# Side-chain replacements in a minibinder against Rru_A2144

The target was the UPF0386 protein Rru_A2144 from Rhodospirillum rubrum: MTISRTEQRVLHVLALGGRILHERGEGPKITTITCVTRDGLILADCDLAVFSRLRRRRLIESRAGGPYRLSPLGRAMVRPQSDNQGHITC

The starting design was a 69-residue minibinder: SKKARKRRLFNAFKRVVYRLLKSGNKSAIKIALMHYWKALDEIDDDDDDDDDDEEATRLMTRIQSVLSQ

Co-folded model of the target and the binder:
């Protein structure tokens, strides 16, 4: 499976509650993205190329033009983690 | 065009994976998905209308459902 280490890291951040914010220029094309963790930190490794690959693969999705989150497929492809059980695996 | 190439690629992928979804062959589905992704990477397309493709979204959701069983 050829999901890069960087792509895996982005998917993991989204699984923990992060989002990818996006902006368009004057056309329909997204020109700027910012991947933010649940805690509000910026994941600098997530650039436009990484975002585009994840979107083309349908591992991330947006509703009504809002921030990108994991798609159902993206959630299935990332390693399961439990945030609410008091037991956290890294 | 790049859109036509992407559509032909998706249709070919759909035919293969639809058969595999009926049988529930998870390993074959993952392999087919990996090949689809590699082929997509070779099409340098920056069209972001892909989010509006309901057929592709439904197919990916069905794939996720089977892989999670």
């Amino acid at each position: 499976m050829t999901i890069s280490r960087t792509e895996q890291r982005v998917l993991h951040v989204l699984a923990l509650g992060g989002r990818i914010l996006h902006e368009r220029g004057e056309g329909p094309k997204i020109t700027t993205i910012t991947c933010v963790t649940r805690d509000g930190l910026i994941l600098a490794d997530c650039d436009l190329a990484v975002f585009s690959r994840l979107r083309r693969r349908r591992l991330i999705e947006s509703r009504a033009g809002g921030p990108y989150r994991l798609s159902p497929l993206g959630r299935a492809m990332v390693r399961p983690q439990s945030d609410n059980q008091g037991h956290i695996t890294c | 065009s790049k859109k036509a190439r992407k559509r032909r690629l998706f249709n070919a992928f759909k035919r293969v994976v639809y058969r595999l979804l009926k049988s529930g062959n998870k390993s074959a589905i993952k392999i087919a998905l990996m090949h689809y992704w590699k082929a997509l990477d070779e099409i340098d397309d920056d069209d972001d209308d892909d989010d509006d493709d309901e057929e592709a979204t439904r197919l990916m959701t069905r794939i996720q459902s089977v892989l999670s069983q």

The site combined a hydrophobic patch with an arginine-rich stretch. On binder helix 2, W37 lay against target M1, I3, R57, L59 and M77 and hydrogen-bonded to the R57 backbone, while binder D41 formed salt bridges with target R53, R56 and R57. The binder's acidic helix 3 faced target R24, R55, R58 and Y68, and helix 4 rested on target R58, P72, L73 and A76.

All structures and binding changes were computed by a predictive model rather than measured. Each trial made replacements in the template, the best design up to that point.

## Trial 1: K30R+D51E

In terms of predicted binding, K30R+D51E was neither a gain nor a loss relative to the template. Binder R30 only grazed the target. Binder E51 kept the hydrogen bond to target Y68 but paired with target R24 instead of R55, perhaps an even exchange. Neither replacement was kept.

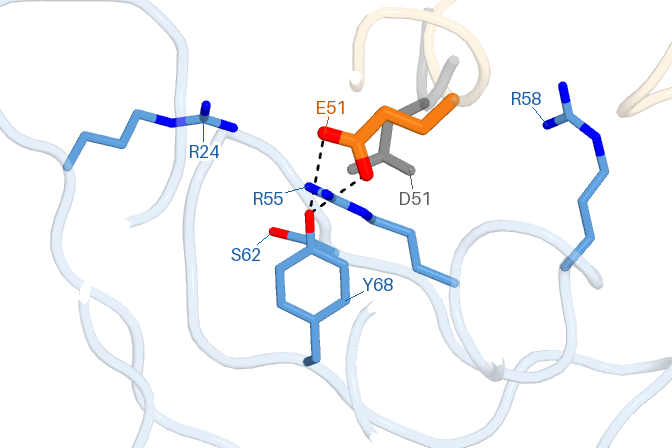
D51E with target R24, R55 and Y68, showing the old side chain in gray, the new one in orange and target residues in blue. Dashes in these pictures mark polar contacts in a single prediction; the text counts only contacts that most of the models share.

## Trial 2: W37Y+M60Y

For W37Y+M60Y, the model indicated severely impaired binding, and the pair was discarded. Binder W37 had occupied the hydrophobic patch, and M60 had lain against target R58 and L73. The variant could not be placed reliably, so the effect of each tyrosine remained unknown.

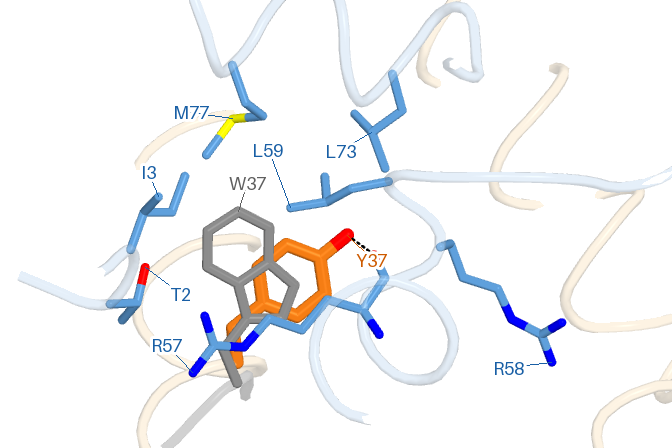
W37Y with target I3, R57, L59 and M77.

## Trial 3: M34F

Carrying M34F, the modelled complex appeared more stable than with the template. Binder M34 had only brushed target M1 and T2, whereas F34 packed against target T2 and M77. The rigid ring probably covered the edge of the hydrophobic patch better than flexible methionine. This variant became the template.

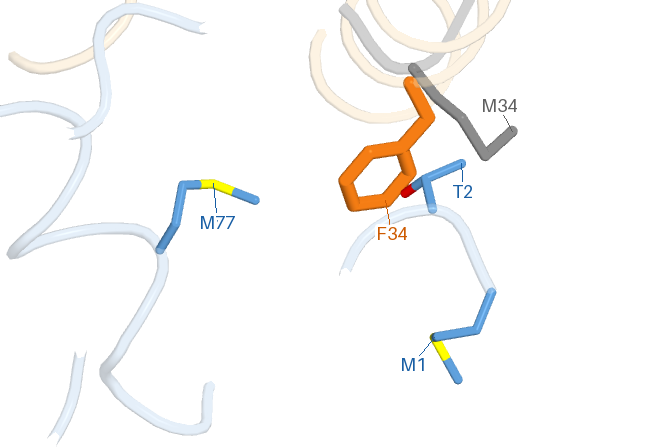
M34F with target M1, T2 and M77.

## Trial 4: F34L+D51E

Judged against the template, F34L+D51E diminished predicted binding and was not kept. The binder shifted, and its L34 met target M1 instead of T2 and M77. Binder E51 lost the aspartate's links to target R55 and Y68, and binder D48 lost its salt bridges. Either replacement could have prompted the movement.

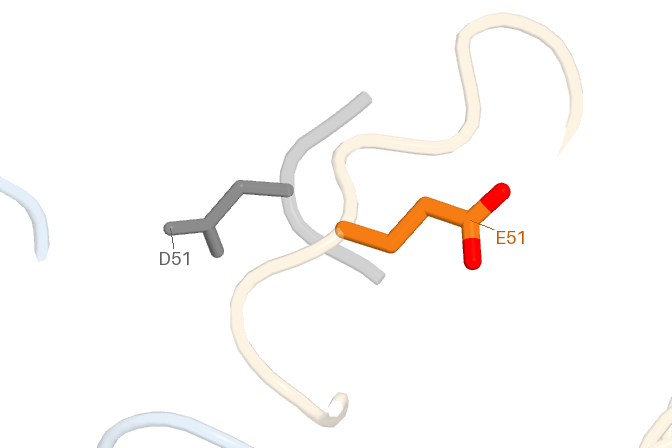
D51E with the old binder laid onto the new pose and no target residue close enough to draw.

## Trial 5: K30L+F34L

As modelled, K30L+F34L made little difference to binding, and the template stood. Binder L30 and L34 made only glancing contact with target M77 and T2, respectively. Salt bridges to target R55 disappeared, while binder D44 gained one with target R56. Leucine at position 34 thus seemed tolerable in this pairing.

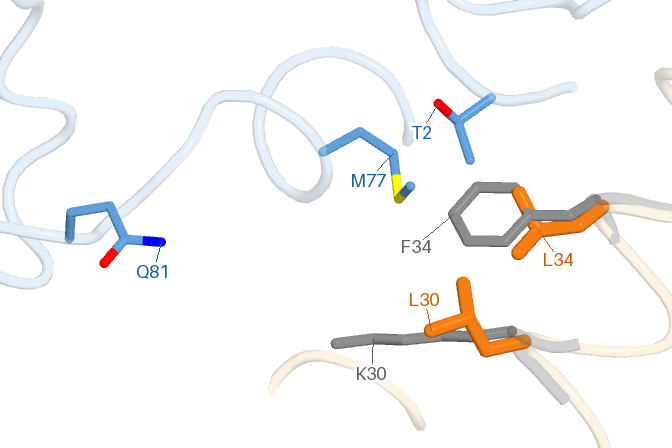
K30L+F34L with target T2, M77 and Q81.

## Trial 6: W37E+D41V

W37E+D41V was expected to weaken binding greatly and was rejected. No dependable arrangement of the complex emerged. The pair put a charge where binder W37 had met hydrophobic side chains and removed the carboxylate that had engaged target R53, R56 and R57. Either change could have been costly.

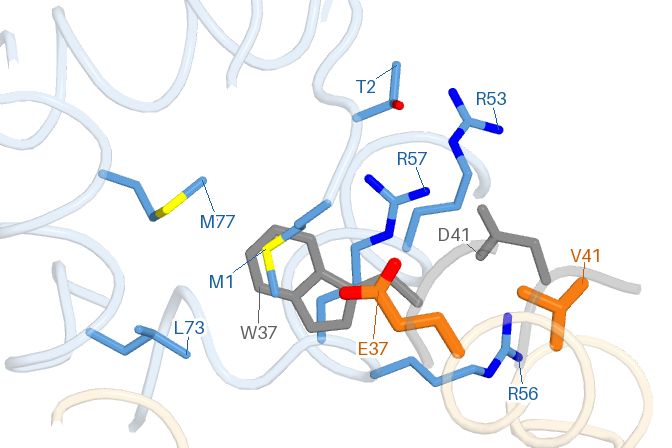
W37E+D41V with target R53, R56, R57 and M77.

## Trial 7: K30L+W37F

For predicted binding, K30L+W37F was a large step backward from the template, which was retained. The binder's placement became uncertain. Its K30 had scarcely reached the target, and K30L had been tolerated in trial 5. Suspicion therefore fell on W37F, with its smaller ring and no hydrogen-bond donor, although it was not tested alone.

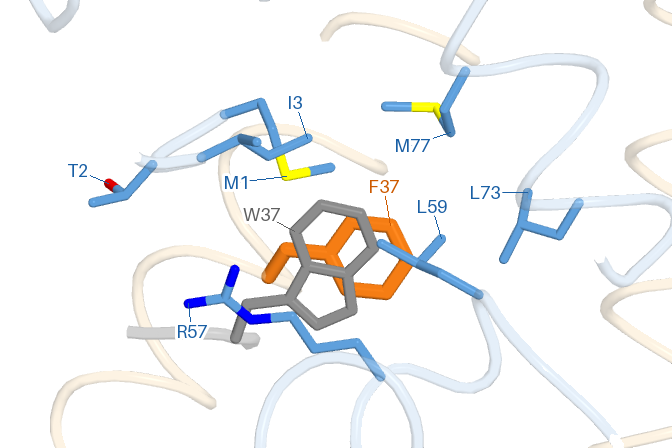
W37F with target I3, R57, L59 and M77.

## Trial 8: S68Q

For S68Q, the model indicated essentially unaltered binding. Binder S68 had just reached target A76; the longer glutamine packed against it and hydrogen-bonded to target R79. Binder D51, however, lost its hydrogen bond to target Y68, possibly offsetting these additions. The template was unchanged.

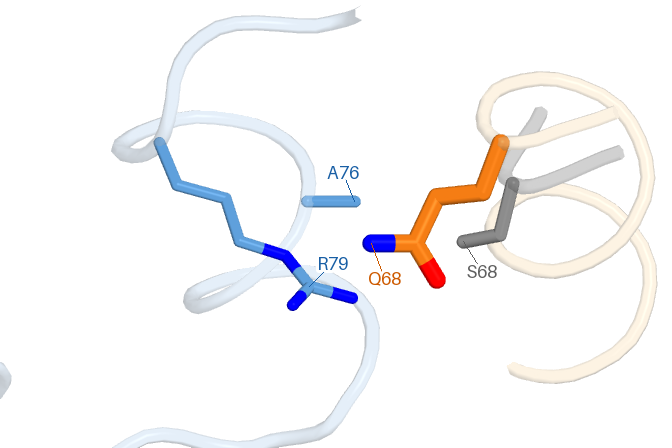
S68Q with target A76 and R79.

## Trial 9: W37K+D48W

Carrying W37K+D48W, the modelled complex appeared far less stable, and the pair was dropped. Lysine replaced the binder's large ring at the hydrophobic patch, while tryptophan replaced an aspartate that had paired with target R24 and R55. Without a trustworthy structure, the new contacts could not be assessed.

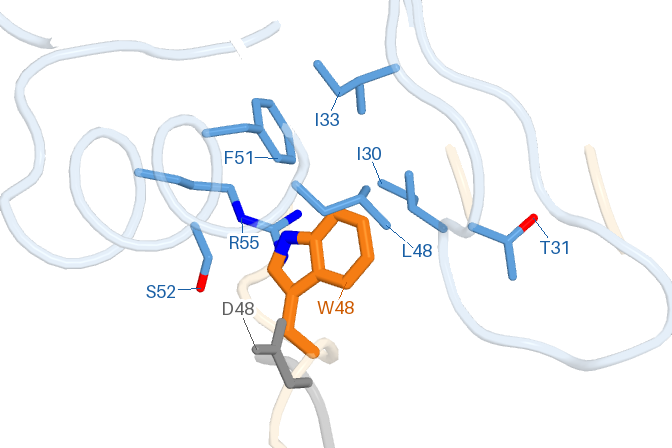
D48W with target I30, F51, S52 and R55, with the old binder laid onto the new pose.

## Trial 10: D48G+Q64A

Judged against the template, D48G+Q64A greatly improved predicted binding, and both replacements were carried forward. Binder G48 kept a backbone hydrogen bond to target R55 but gave up the aspartate's other contacts, including its salt bridges. Binder A64 still lay against target P72 and L73, though no longer A76. These contacts did not explain the gain. Alanine may have suited the closely packed helix, or glycine may have relieved repulsion within the binder's acidic stretch.

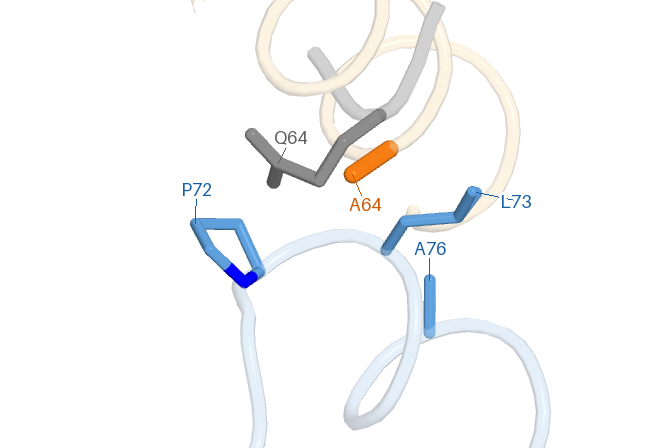
Q64A with target P72, L73 and A76.

## Trial 11: K30L+G48D

As modelled, K30L+G48D was roughly neutral for binding and was not adopted. Binder L30 packed against target M77, and the restored D48 regained its salt bridge to target R55, while binder W37 lost its hydrogen bond. The result hinted that glycine was dispensable to the preceding gain, but K30L confounded the comparison.

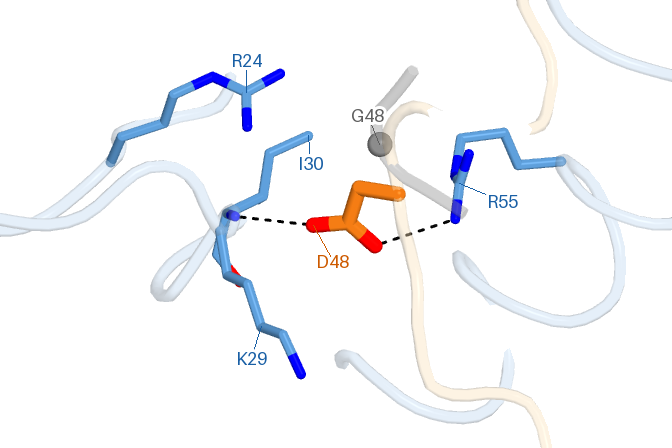
G48D with target R24, I30 and R55.

## Trial 12: W37Q+D51W

W37Q+D51W was expected to weaken binding sharply and was set aside. The binder lost both the ring that had covered target I3, L59 and M77 and the aspartate that had hydrogen-bonded to target Y68. Its position was too uncertain to apportion the loss.

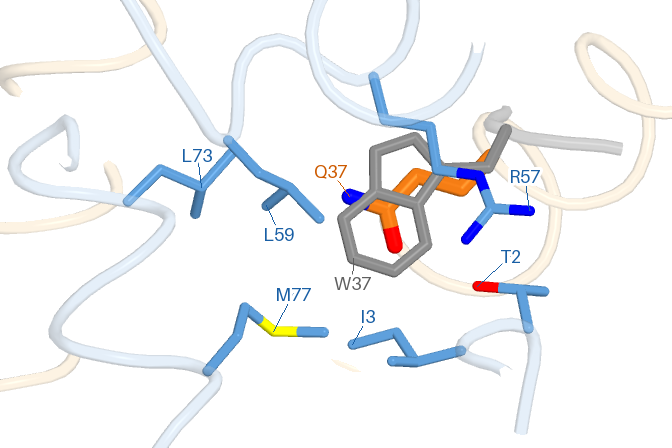
W37Q with target I3, R57, L59 and M77.

## Trial 13: W37M

In terms of predicted binding, W37M fell far behind the template and was rejected. Binder M37 touched target M1 and R57 but lacked tryptophan's packing on target I3, L59 and M77 and its hydrogen bond to the R57 backbone. The binder shifted, and its D41 separated from target R53. This isolated replacement suggested that hydrophobicity without the indole's shape and donor was insufficient.

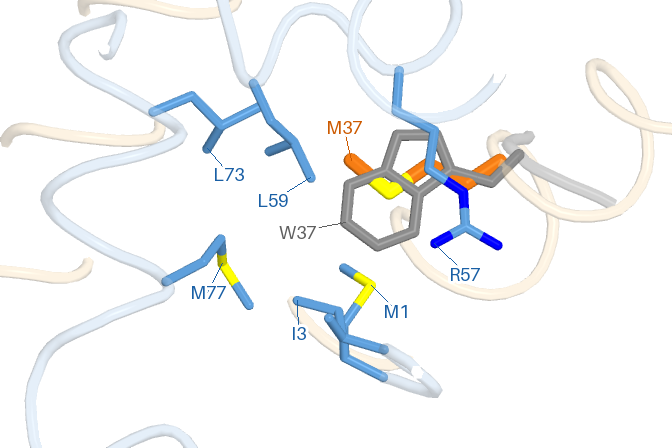
W37M with target M1, I3, R57, L59 and M77.

## Trial 14: F34W

For F34W, the model indicated slightly impaired binding, so phenylalanine stayed. Binder F34 only skimmed target T2 in this template, and W34 made similarly light contact with target M1 and M77. Binder W37 lost its hydrogen bond to target R57, suggesting that the bulkier ring disturbed its neighbor one helical turn away.

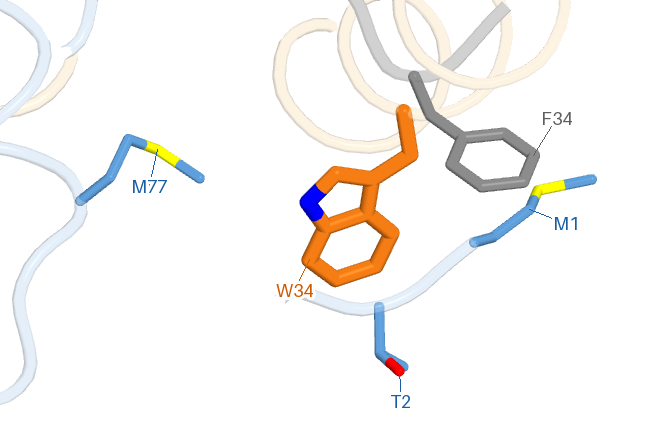
F34W with target M1, T2 and M77.

## Trial 15: D51E+S68Q

Carrying D51E+S68Q, the modelled complex appeared slightly more stable, and this variant became the template. Binder E51 kept the hydrogen bond to target Y68 and added a salt bridge to target R55 and packing against both. Binder Q68 settled against target A76. Longer reach may have helped, but neither replacement could take the credit: on earlier templates, S68Q had been neutral and pairs containing D51E neutral or unfavorable.

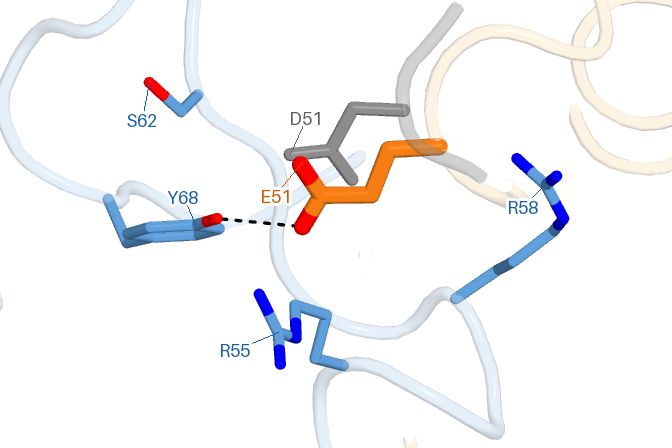
D51E with target R55, R58 and Y68.

## Trial 16: W37M+D46G

Judged against the template, W37M+D46G greatly diminished predicted binding and was discarded. No reliable binding geometry was found. Binder D46, in a loop, had touched target S52 and paired with target R55. Because W37M alone had already been very damaging, the importance of that aspartate remained unresolved.

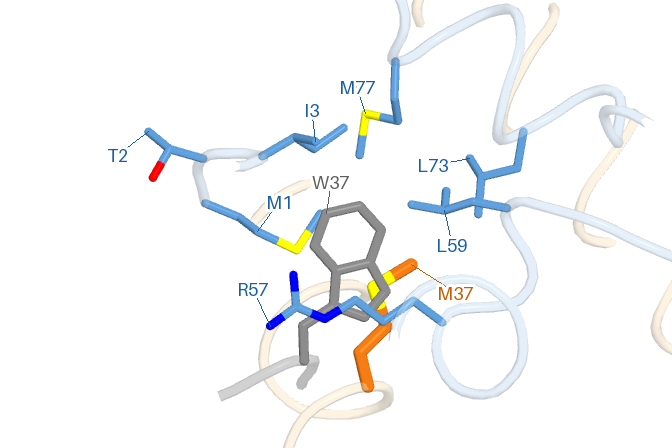
W37M with target I3, R57, L59 and M77.

## Trial 17: W37M

W37M, made on the updated template, was again expected to weaken binding greatly and was not kept. Binder M37 reached target M1, R57 and M77 but missed I3 and L59 and formed no hydrogen bond. As the binder shifted, its F34 left target M77 and its D41 left target R53, suggesting that tryptophan also held neighboring contacts in register.

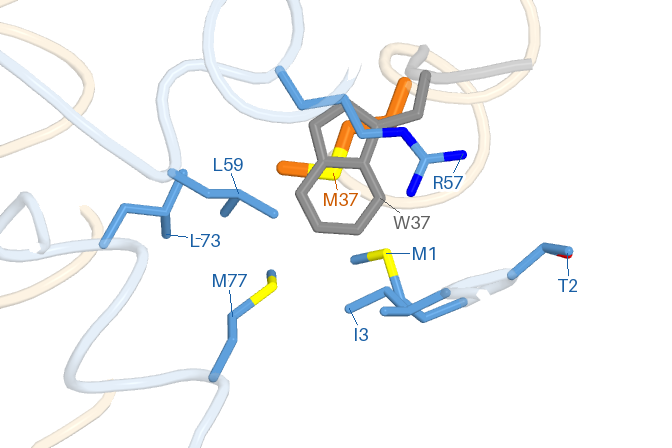
W37M with target M1, I3, R57, L59 and M77.

## M34F+D48G+D51E+Q64A+S68Q

The best design overall combined these replacements: SKKARKRRLFNAFKRVVYRLLKSGNKSAIKIALFHYWKALDEIDDDDGDDEDDEEATRLMTRIASVLQQ

Its predicted binding was far better than that of the starting design, and its interface was modelled with confidence.

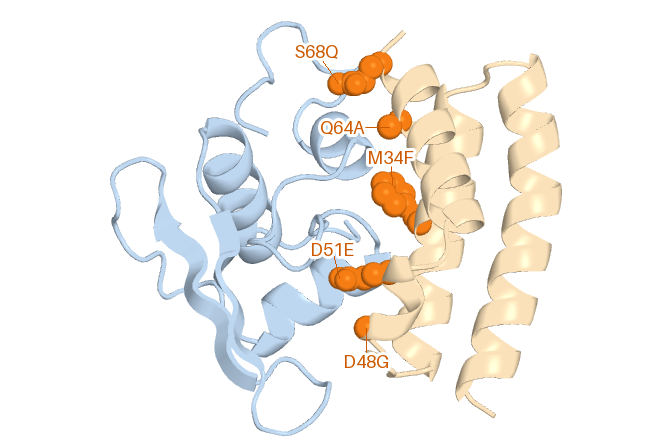
The final complex, with the target in pale blue, the binder in pale orange and side chains that differ from the start as orange spheres.

The predictions favored, above all, tryptophan at binder position 37, covering target I3, L59 and M77 and hydrogen-bonding to the R57 backbone. At binder position 34, near target T2 and M77, phenylalanine was preferred to methionine and slightly to tryptophan, while leucine gave mixed results.

Around this core, the favored design met the target's arginines with acids: binder D41 against target R53, R56 and R57, and binder D46 and E51 against target R55, although none was tested alone. On helix 4, binder M60, A64 and Q68 supplied packing along target R58, P72, L73 and A76. Small residues at binder positions 48 and 64 were favored as a pair, so more salt bridges did not necessarily mean stronger predicted binding. The changes to avoid were extra bulk at binder position 34 and, far more seriously, loss of W37, which accompanied every large predicted decline.